## The starting design

Our target was an Ada DNA repair metal-binding domain-containing protein from Bacillaceae, and our binder was a 93-residue minibinder.

Target sequence: MSVPSAYWTAIVDNDSAYDDKFFYGVRTTGVFCRPSCKSRVPKKENIRIFKDGRLAQAAKYRPCKRCNPDRQ

Starting binder: DEEENLSAEELRLKAEFERYMRRILRQFRSAVRTVKRLAKKNPQLRQQEPELIKAVVDYYLDPLEEIADNGNVPSWGRTIIRSAVAQIEDALS

In silico complex, binder last:
């Protein structure tokens, strides 16, 4: 697992303070999300961290329509 | 990709899962149509329509996400789930 502990905590807590810090990809569904996304929290091993949503899209993750990480 | 290496049994299981997923998607689309029909008839429900659609989406996505997350799903199964998730999420567009 390469997910920093603080980032994992932010995902679990839906912490919007981290929405300008990172995005996360969900390997199993192929979406990327904001830390504050209210969707089901995936297993930590299925999470990939991206500093930039453009990197997530280049890695073939699509923006989650529940949190719209590609919008302001 | 993995479809080229599937045994006859695996192809049968894949087809069965595809049929199951089509049934789930039909149920989802029916639920969305019901919300929209009720919202047309009732101004109070019309005001709540986005929240109701989101609740239907969450109801149908949660089990699919759990299945995908629980491991041992073959690559063809993850592909089928990803397609269904995308179609369900499109209701939020």
């Amino acid at each position: 697992m390469s997910v920093p502990s603080a980032y994992w905590t932010a995902i679990v807590d839906n912490d919007s303070a981290y929405d300008d810090k990172f995005f996360y990809g969900v390997r199993t569904t192929g979406v990327f999300c904001r830390p504050s996304c209210k969707s089901r929290v995936p297993k930590k091993e299925n999470i990939r961290i991206f500093k930039d949503g453009r990197l997530a899209q280049a890695a073939k993750y699509r923006p989650c329509k529940r949190c719209n990480p590609d919008r302001q | 990709d993995e479809e080229e290496n599937l045994s006859a049994e695996e192809l049968r299981l894949k087809a069965e899962f595809e049929r199951y997923m089509r049934r789930i998607l039909r149920q989802f689309r029916s639920a969305v149509r019901t919300v929209k029909r009720l919202a047309k008839k009732n101004p109070q429900l019309r005001q709540q329509e986005p929240e109701l659609i989101k609740a239907v989406v969450d109801y149908y996505l949660d089990p699919l996400e759990e299945i995908a997350d629980n491991g041992n799903v073959p690559s063809w199964g993850r592909t089928i789930i990803r397609s269904a998730v995308a179609q369900i999420e499109d209701a939020l567009s």

Every structure and outcome here came from a predictive model rather than a measurement, and real binding may differ.

The binder sat with its second and third helices against the target's loops. On helix 2, D69 reached target R40, P42, K43 and N46, while D58, L61 and E65 gathered around target R66. On helix 3, R82 met target residues 27 to 29, and the helix's far end lay against target R62, K65 and R66.

Each variant made replacements in the parent sequence, meaning the best binder up to that point.

## Variant 1: positions 85, 89 and 90

We began with V85→I, E89→F and D90→V. V85 had grazed target R62, while E89 and D90 had formed salt bridges with target R62 and K65, respectively. The result was a predicted loss. The binder adopted a different pose, with F89 against target F50 and L55 and neither I85 nor V90 in steady contact. Trading acids for hydrophobic groups probably weakened its hold on the basic site.

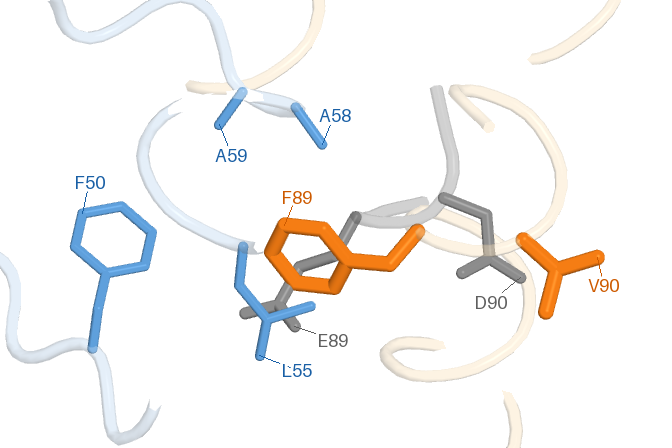
E89→F and D90→V near target F50 and L55, with the old binder overlaid on the new pose, old side chains gray, new ones orange and target residues blue. These views use one predicted model apiece and draw its polar contacts as dashes; the discussion ignores those that don't recur across predictions.

## Variant 2: positions 75, 78 and 82

Next came S75→E, R78→I and R82→Q. S75 had no lasting contact, R78 brushed target T28, and R82 hydrogen-bonded to the backbone of target R27 and T28 while touching T29. This brought a predicted gain and became the parent sequence.

I78 rested on target T28. Q82 kept the backbone bond to target R27 and lay against T29 and G30, and binder V85 settled onto target T29. E75 stayed clear. Shedding positive charge beside a basic target may have helped, as may isoleucine's fit against threonine, though no replacement was tested alone.

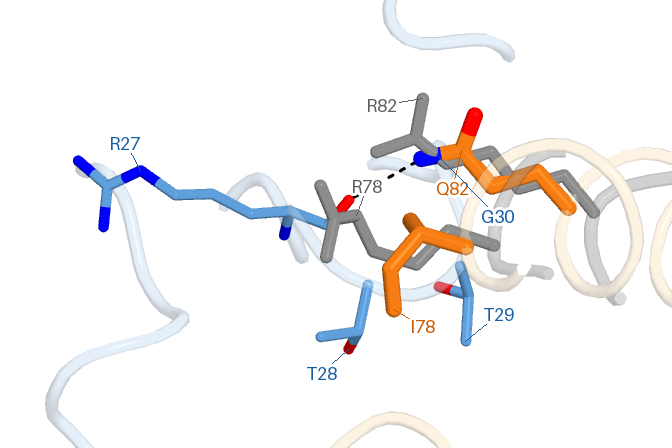
R82→Q and R78→I beside target R27, T28, T29 and G30.

## Variant 3: positions 65, 69 and 92

This variant combined E65→A, D69→A and L92→I. E65 had touched target R40 and paired with R66, and L92 had leaned on target K65 and R66. D69 had a salt bridge to target R40 and hydrogen bonds to N46 and the K43 backbone. A large predicted loss followed, and the binder could not be placed reliably. Alanine can make none of those polar side-chain interactions, which was a likely cause.

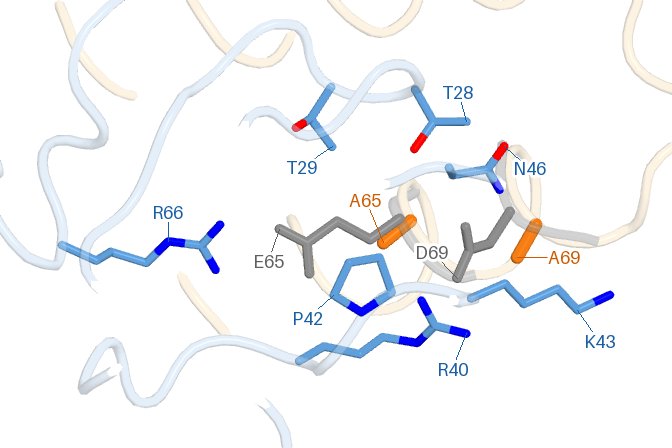
D69→A and E65→A near target R40, K43, N46 and R66, overlaid on the parent's pose.

## Variant 4: positions 29, 70 and 89

Here the replacements were R29→N, N70→A and E89→Q. Binder R29 had no steady contact, N70 skimmed target K43, and E89 now paired with target R66 and touched K65. The prediction was essentially unchanged, so the parent stayed. Q89 touched target C64 and hydrogen-bonded to the K65 backbone, and binder D69 added a backbone hydrogen bond with target K43. These may have offset the missing salt bridge.

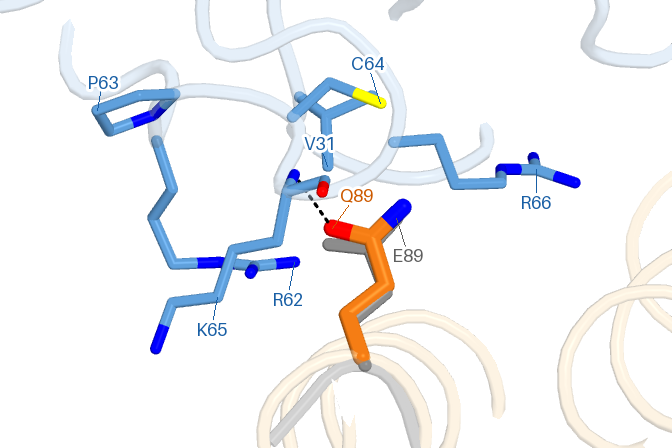
E89→Q near target R62, C64, K65 and R66.

## Variant 5: positions 78, 86 and 92

I78→L, A86→V and L92→K changed residues that had rested on target T28, grazed target R62 and lain along target K65 and R66, respectively. The predicted loss was large, with no dependable pose. Lysine at 92 could have been repelled by those basic target residues, although the two subtler changes could also have mattered.

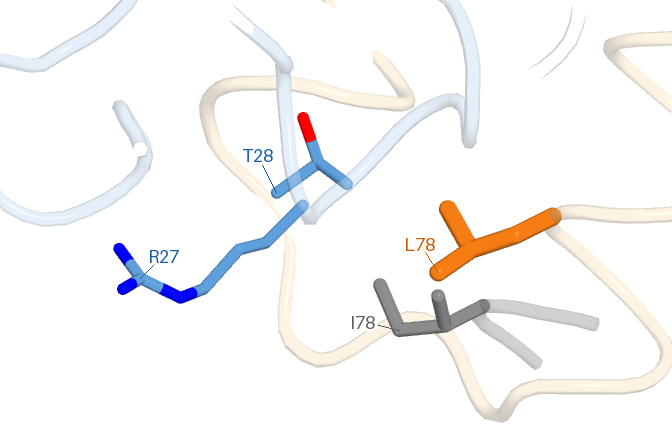
I78→L beside target R27 and T28.

## Variant 6: positions 69, 81 and 93

Then came D69→N, I81→Y and S93→E. D69 had its network around target R40, I81 lightly touched target T28, and S93 hydrogen-bonded to target K65. This gave a large predicted loss and left the binder's position uncertain. Asparagine resembles aspartate in shape but lacks the charge for a salt bridge, and the bulky tyrosine may have added crowding.

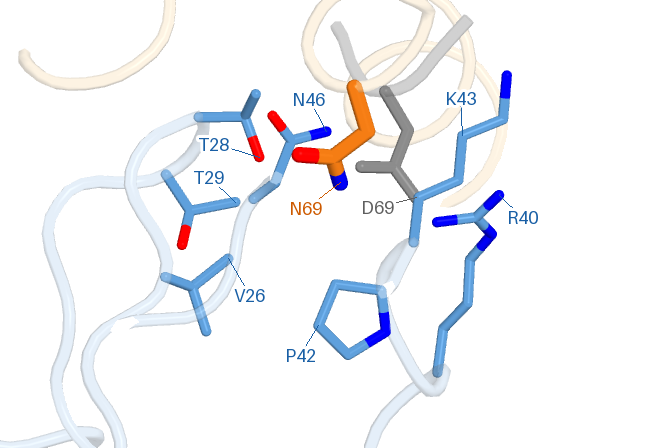
D69→N among target R40, P42, K43 and N46, overlaid on the parent's pose.

## Variant 7: positions 58, 69 and 82

The next set was D58→Y, D69→Q and Q82→L. D58 by now only brushed target R66, D69 bridged to target R40, and Q82 bonded to the backbone of target R27. The model returned a large predicted loss and no trustworthy arrangement. Glutamine lacks the charge and leucine's side chain cannot hydrogen-bond, so both helices may have lost their footing.

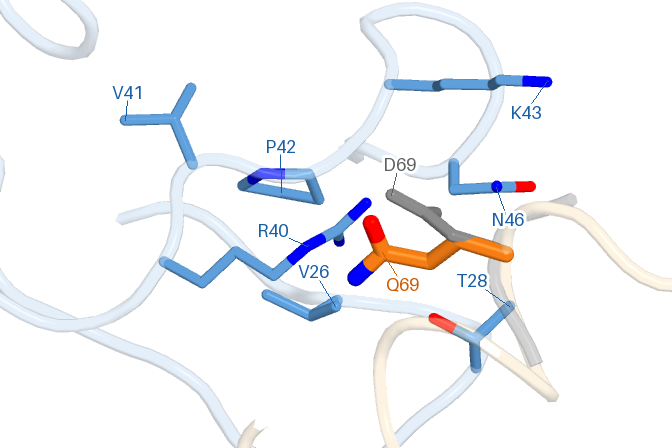
D69→Q near target R40, K43 and N46, overlaid on the parent's pose.

## Variant 8: positions 61, 82 and 92

L61→F, Q82→M and L92→I altered the leucines flanking target R66 and the glutamine against target R27, T29 and G30. They produced a large predicted loss, without a reliable complex. Methionine lacks glutamine's hydrogen-bonding amide, and the new hydrophobic shapes may have fitted the arginine poorly.

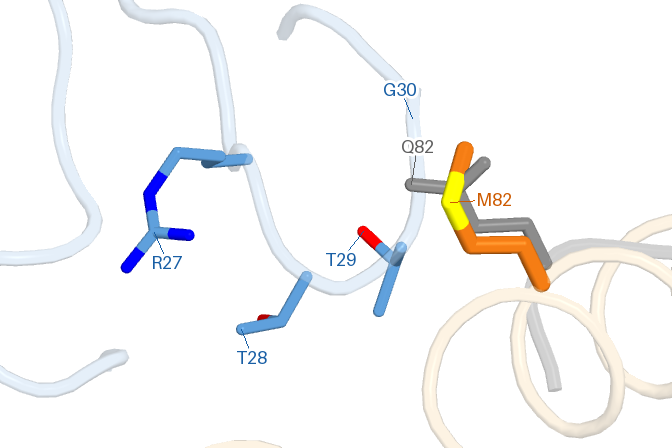
Q82→M beside target R27, T28, T29 and G30.

## Variant 9: positions 65, 82 and 85

In E65→D, Q82→H and V85→D, the outgoing residues had paired with target R66, bonded to the target R27 backbone and rested on target T29, respectively. The outcome was a large predicted loss, and the docking was unresolved. Aspartate at 65 may have fallen short of its partner, or histidine at 82 may have missed the backbone.

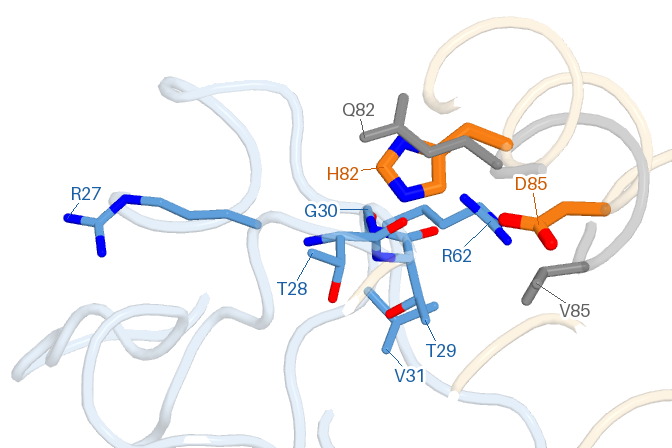
Q82→H and V85→D near target R27, T29, G30 and R62, overlaid on the parent's pose.

## Variant 10: positions 85, 90 and 92

V85→D appeared again, with D90→E and L92→Y. V85 had touched target T29, D90 had paired with target K65, and L92 had lain along target K65 and R66. Together they gave a predicted loss.

D85 formed a salt bridge with target R62 and Y92 kept leucine's partners, but E90 only skimmed target K65. The new bridge, and added contacts from binder D62 and Q82, apparently did not repay what was given up at target T29 and K65.

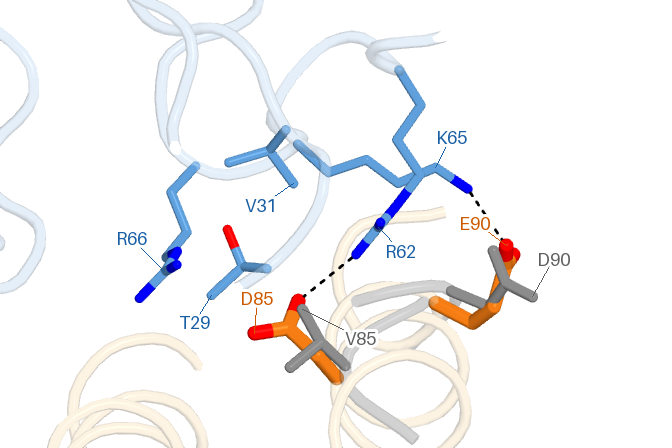
V85→D and D90→E near target T29, R62 and K65.

## Variant 11: positions 69, 89 and 93

This variant carried D69→Y, E89→R and S93→D. D69 and E89 had made salt bridges to target R40 and R66, and S93 had bonded to target K65. A large predicted loss resulted, with no credible placement. Tyrosine probably disrupted the polar network, while arginine brought positive charge to an already positive patch.

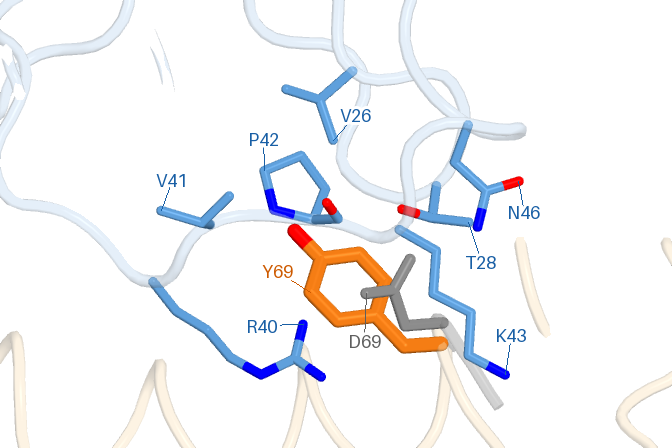
D69→Y near target R40, P42, K43 and N46, overlaid on the parent's pose.

## Variant 12: positions 69, 78 and 90

Next were D69→E, I78→Q and D90→N. The aspartates had paired with target R40 and K65, and I78 had covered target T28. The predicted loss was large and the pose uncertain. Glutamate preserved the charge at 69, hinting that length mattered too, but the changes at 78 and 90 could equally have been responsible.

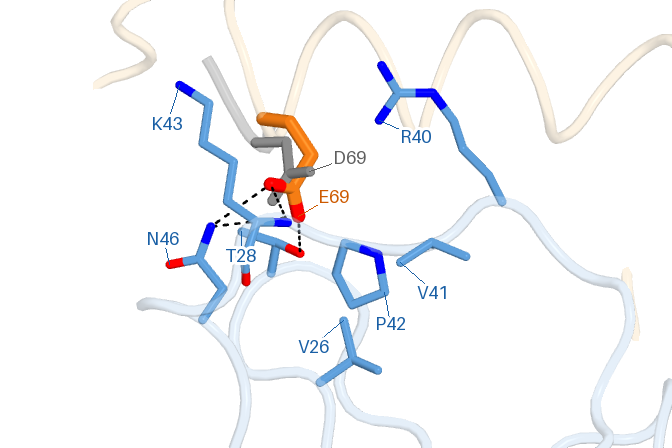
D69→E among target R40, P42, K43 and N46.

## Variant 13: positions 70, 85 and 89

N70→D, V85→Q and E89→Q replaced a light touch on target K43, a contact with target T29 and a salt bridge to target R66. The variant suffered a large predicted loss and had no well-defined pose. Since E89→Q had been tolerated in variant 4, suspicion fell on the other replacements or on the combination.

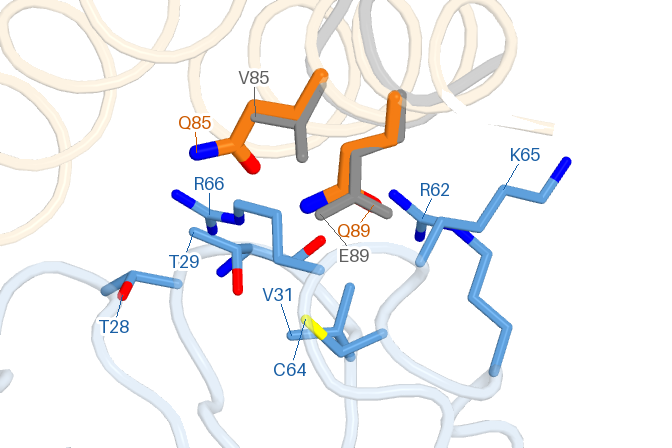
E89→Q and V85→Q near target T29, R62, K65 and R66, overlaid on the parent's pose.

## Variant 14: positions 16, 24 and 82

E16→R and I24→L changed helix 1 residues without steady target contacts, while Q82→R restored the original residue beside target R27, T29 and G30. This was a predicted loss. R82 regained its bond to the target T28 backbone but lacked the G30 contact. Neutral glutamine may have suited this loop better, although the helix 1 changes could have acted indirectly.

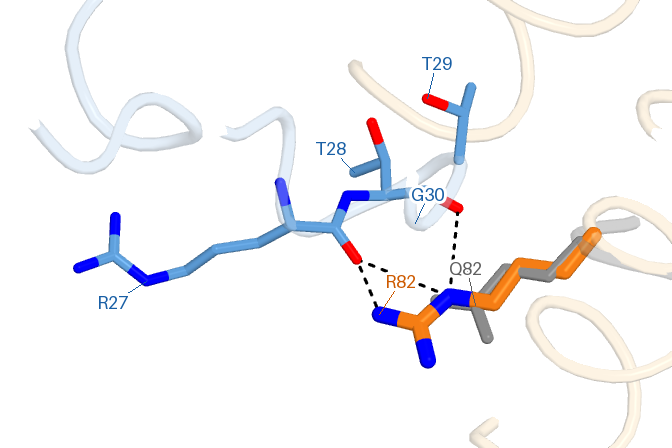
Q82→R beside target R27, T28, T29 and G30.

## Variant 15: positions 13, 85 and 88

The replacements here were L13→R, V85→H and I88→V. Of the old residues, only V85 had steadily touched the target, at T29. A predicted gain made this the new parent sequence.

H85 kept the contact with target T29 and added a hydrogen bond to R62, and binder A86 came to rest on that same arginine. R13 and V88 made no lasting contact. Histidine's ring plausibly supplied both packing and polarity, where aspartate had supplied only the latter, though its contribution was not isolated.

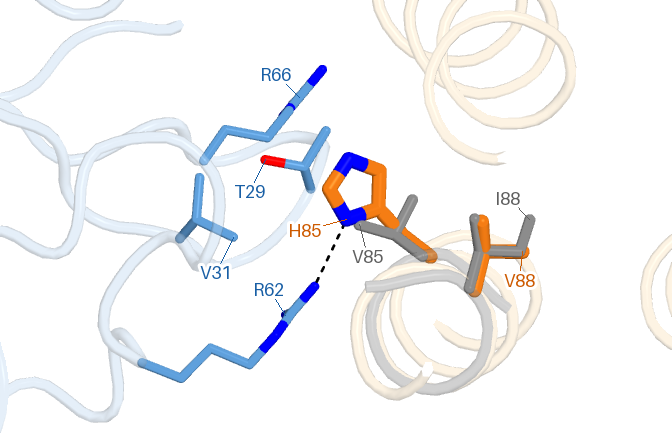
V85→H and I88→V near target T29, V31, R62 and R66.

## Variant 16: positions 69, 89 and 93

On this parent came D69→N, E89→Q and S93→Q. D69 still held its network, E89 now bridged to both target R62 and R66, and S93 brushed target R71. The result was a large predicted loss.

N69 made only a hydrogen bond to the target V41 backbone, and binder E65 lost a contact with target T29. Q89 met target C64 and the K65 backbone, and Q93 grazed K65. The vanished salt bridges and the collapse of the network at 69 were the likeliest explanation.

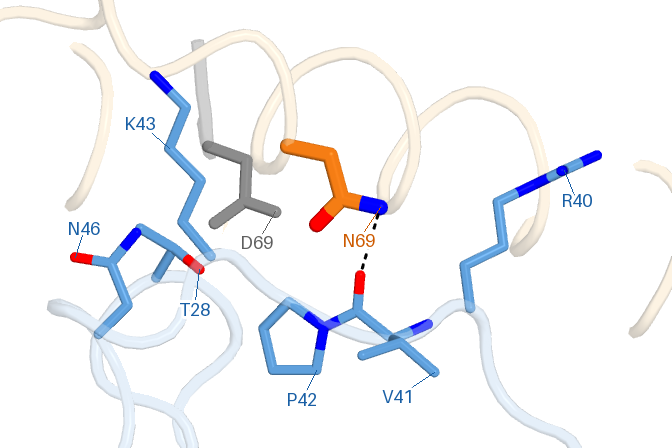
D69→N near target R40, V41, K43 and N46.

## Variant 17: positions 65, 69 and 82

E65→Q, D69→Q and Q82→N changed the acids paired with target R66 and R40 and shortened the residue bonded to the target R27 backbone. A large predicted loss came with no convincing pose. Neutralizing both acids probably removed much of helix 2's attraction to the target.

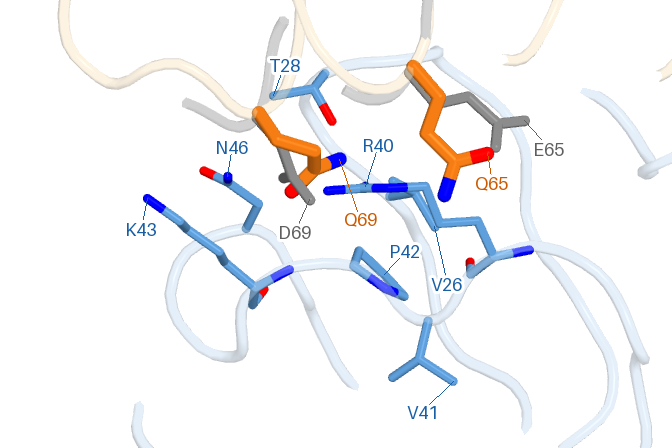
D69→Q and E65→Q near target R40, K43 and N46, overlaid on the parent's pose.

## Variant 18: positions 61, 92 and 93

This set was L61→I, L92→N and S93→Q. L61 had rested on target R66, L92 had lain along target K65 and R66, and S93 had skimmed target R71. The predicted loss was large. I61 kept its contact, but N92 only grazed leucine's former partners, and Q93 brushed target K65. Small, polar asparagine probably covered the aliphatic stems of those basic residues poorly.

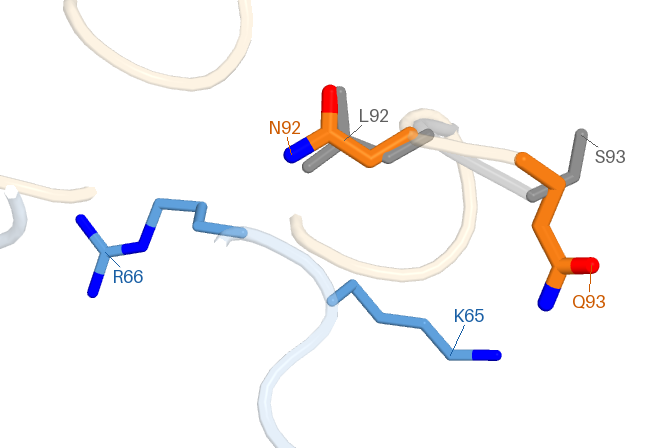
L92→N and S93→Q beside target K65 and R66.

## What this target wanted

The best design was variant 15, a large predicted gain over the start with a confidently modelled interface. It carried L13→R, S75→E, R78→I, R82→Q, V85→H and I88→V.

Final binder: DEEENLSAEELRRKAEFERYMRRILRQFRSAVRTVKRLAKKNPQLRQQEPELIKAVVDYYLDPLEEIADNGNVPEWGITIIQSAHAQVEDALS

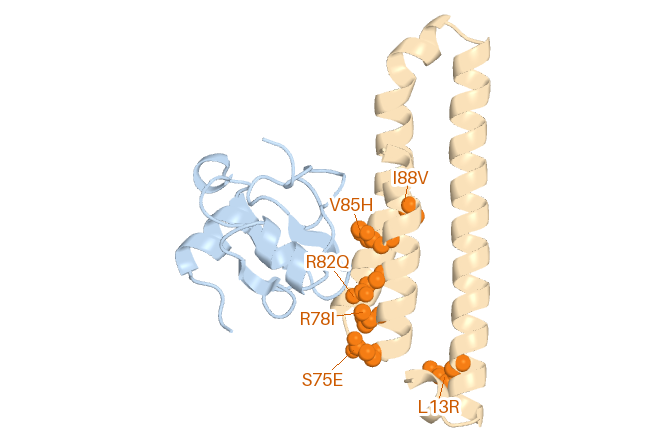
The whole final complex, with the target pale blue, the binder pale orange and side chains that differ from the start as orange spheres.

Replacements always came in groups, so the lessons for single positions remained inferences. The predictions most consistently favored aspartate at binder position 69, facing target R40, K43 and N46. Every variant that changed it, even to glutamate or asparagine, showed a large predicted loss. They also favored binder acids E65, E89 and D90 against target R62, K65 and R66, although glutamine at 89 was tolerated once.

Around those charges, the predictions favored leucines at binder positions 61 and 92, along the stems of target R66 and, for L92, K65. At the target's threonine loop they favored hydrophobic I78 on T28, neutral Q82 bonding to the R27 backbone, and H85 spanning T29 and R62.

What they suggested avoiding was stripping out the acids, putting positive charge opposite the target's basic residues, and assuming that a similar side chain of different length or branching would fit as well.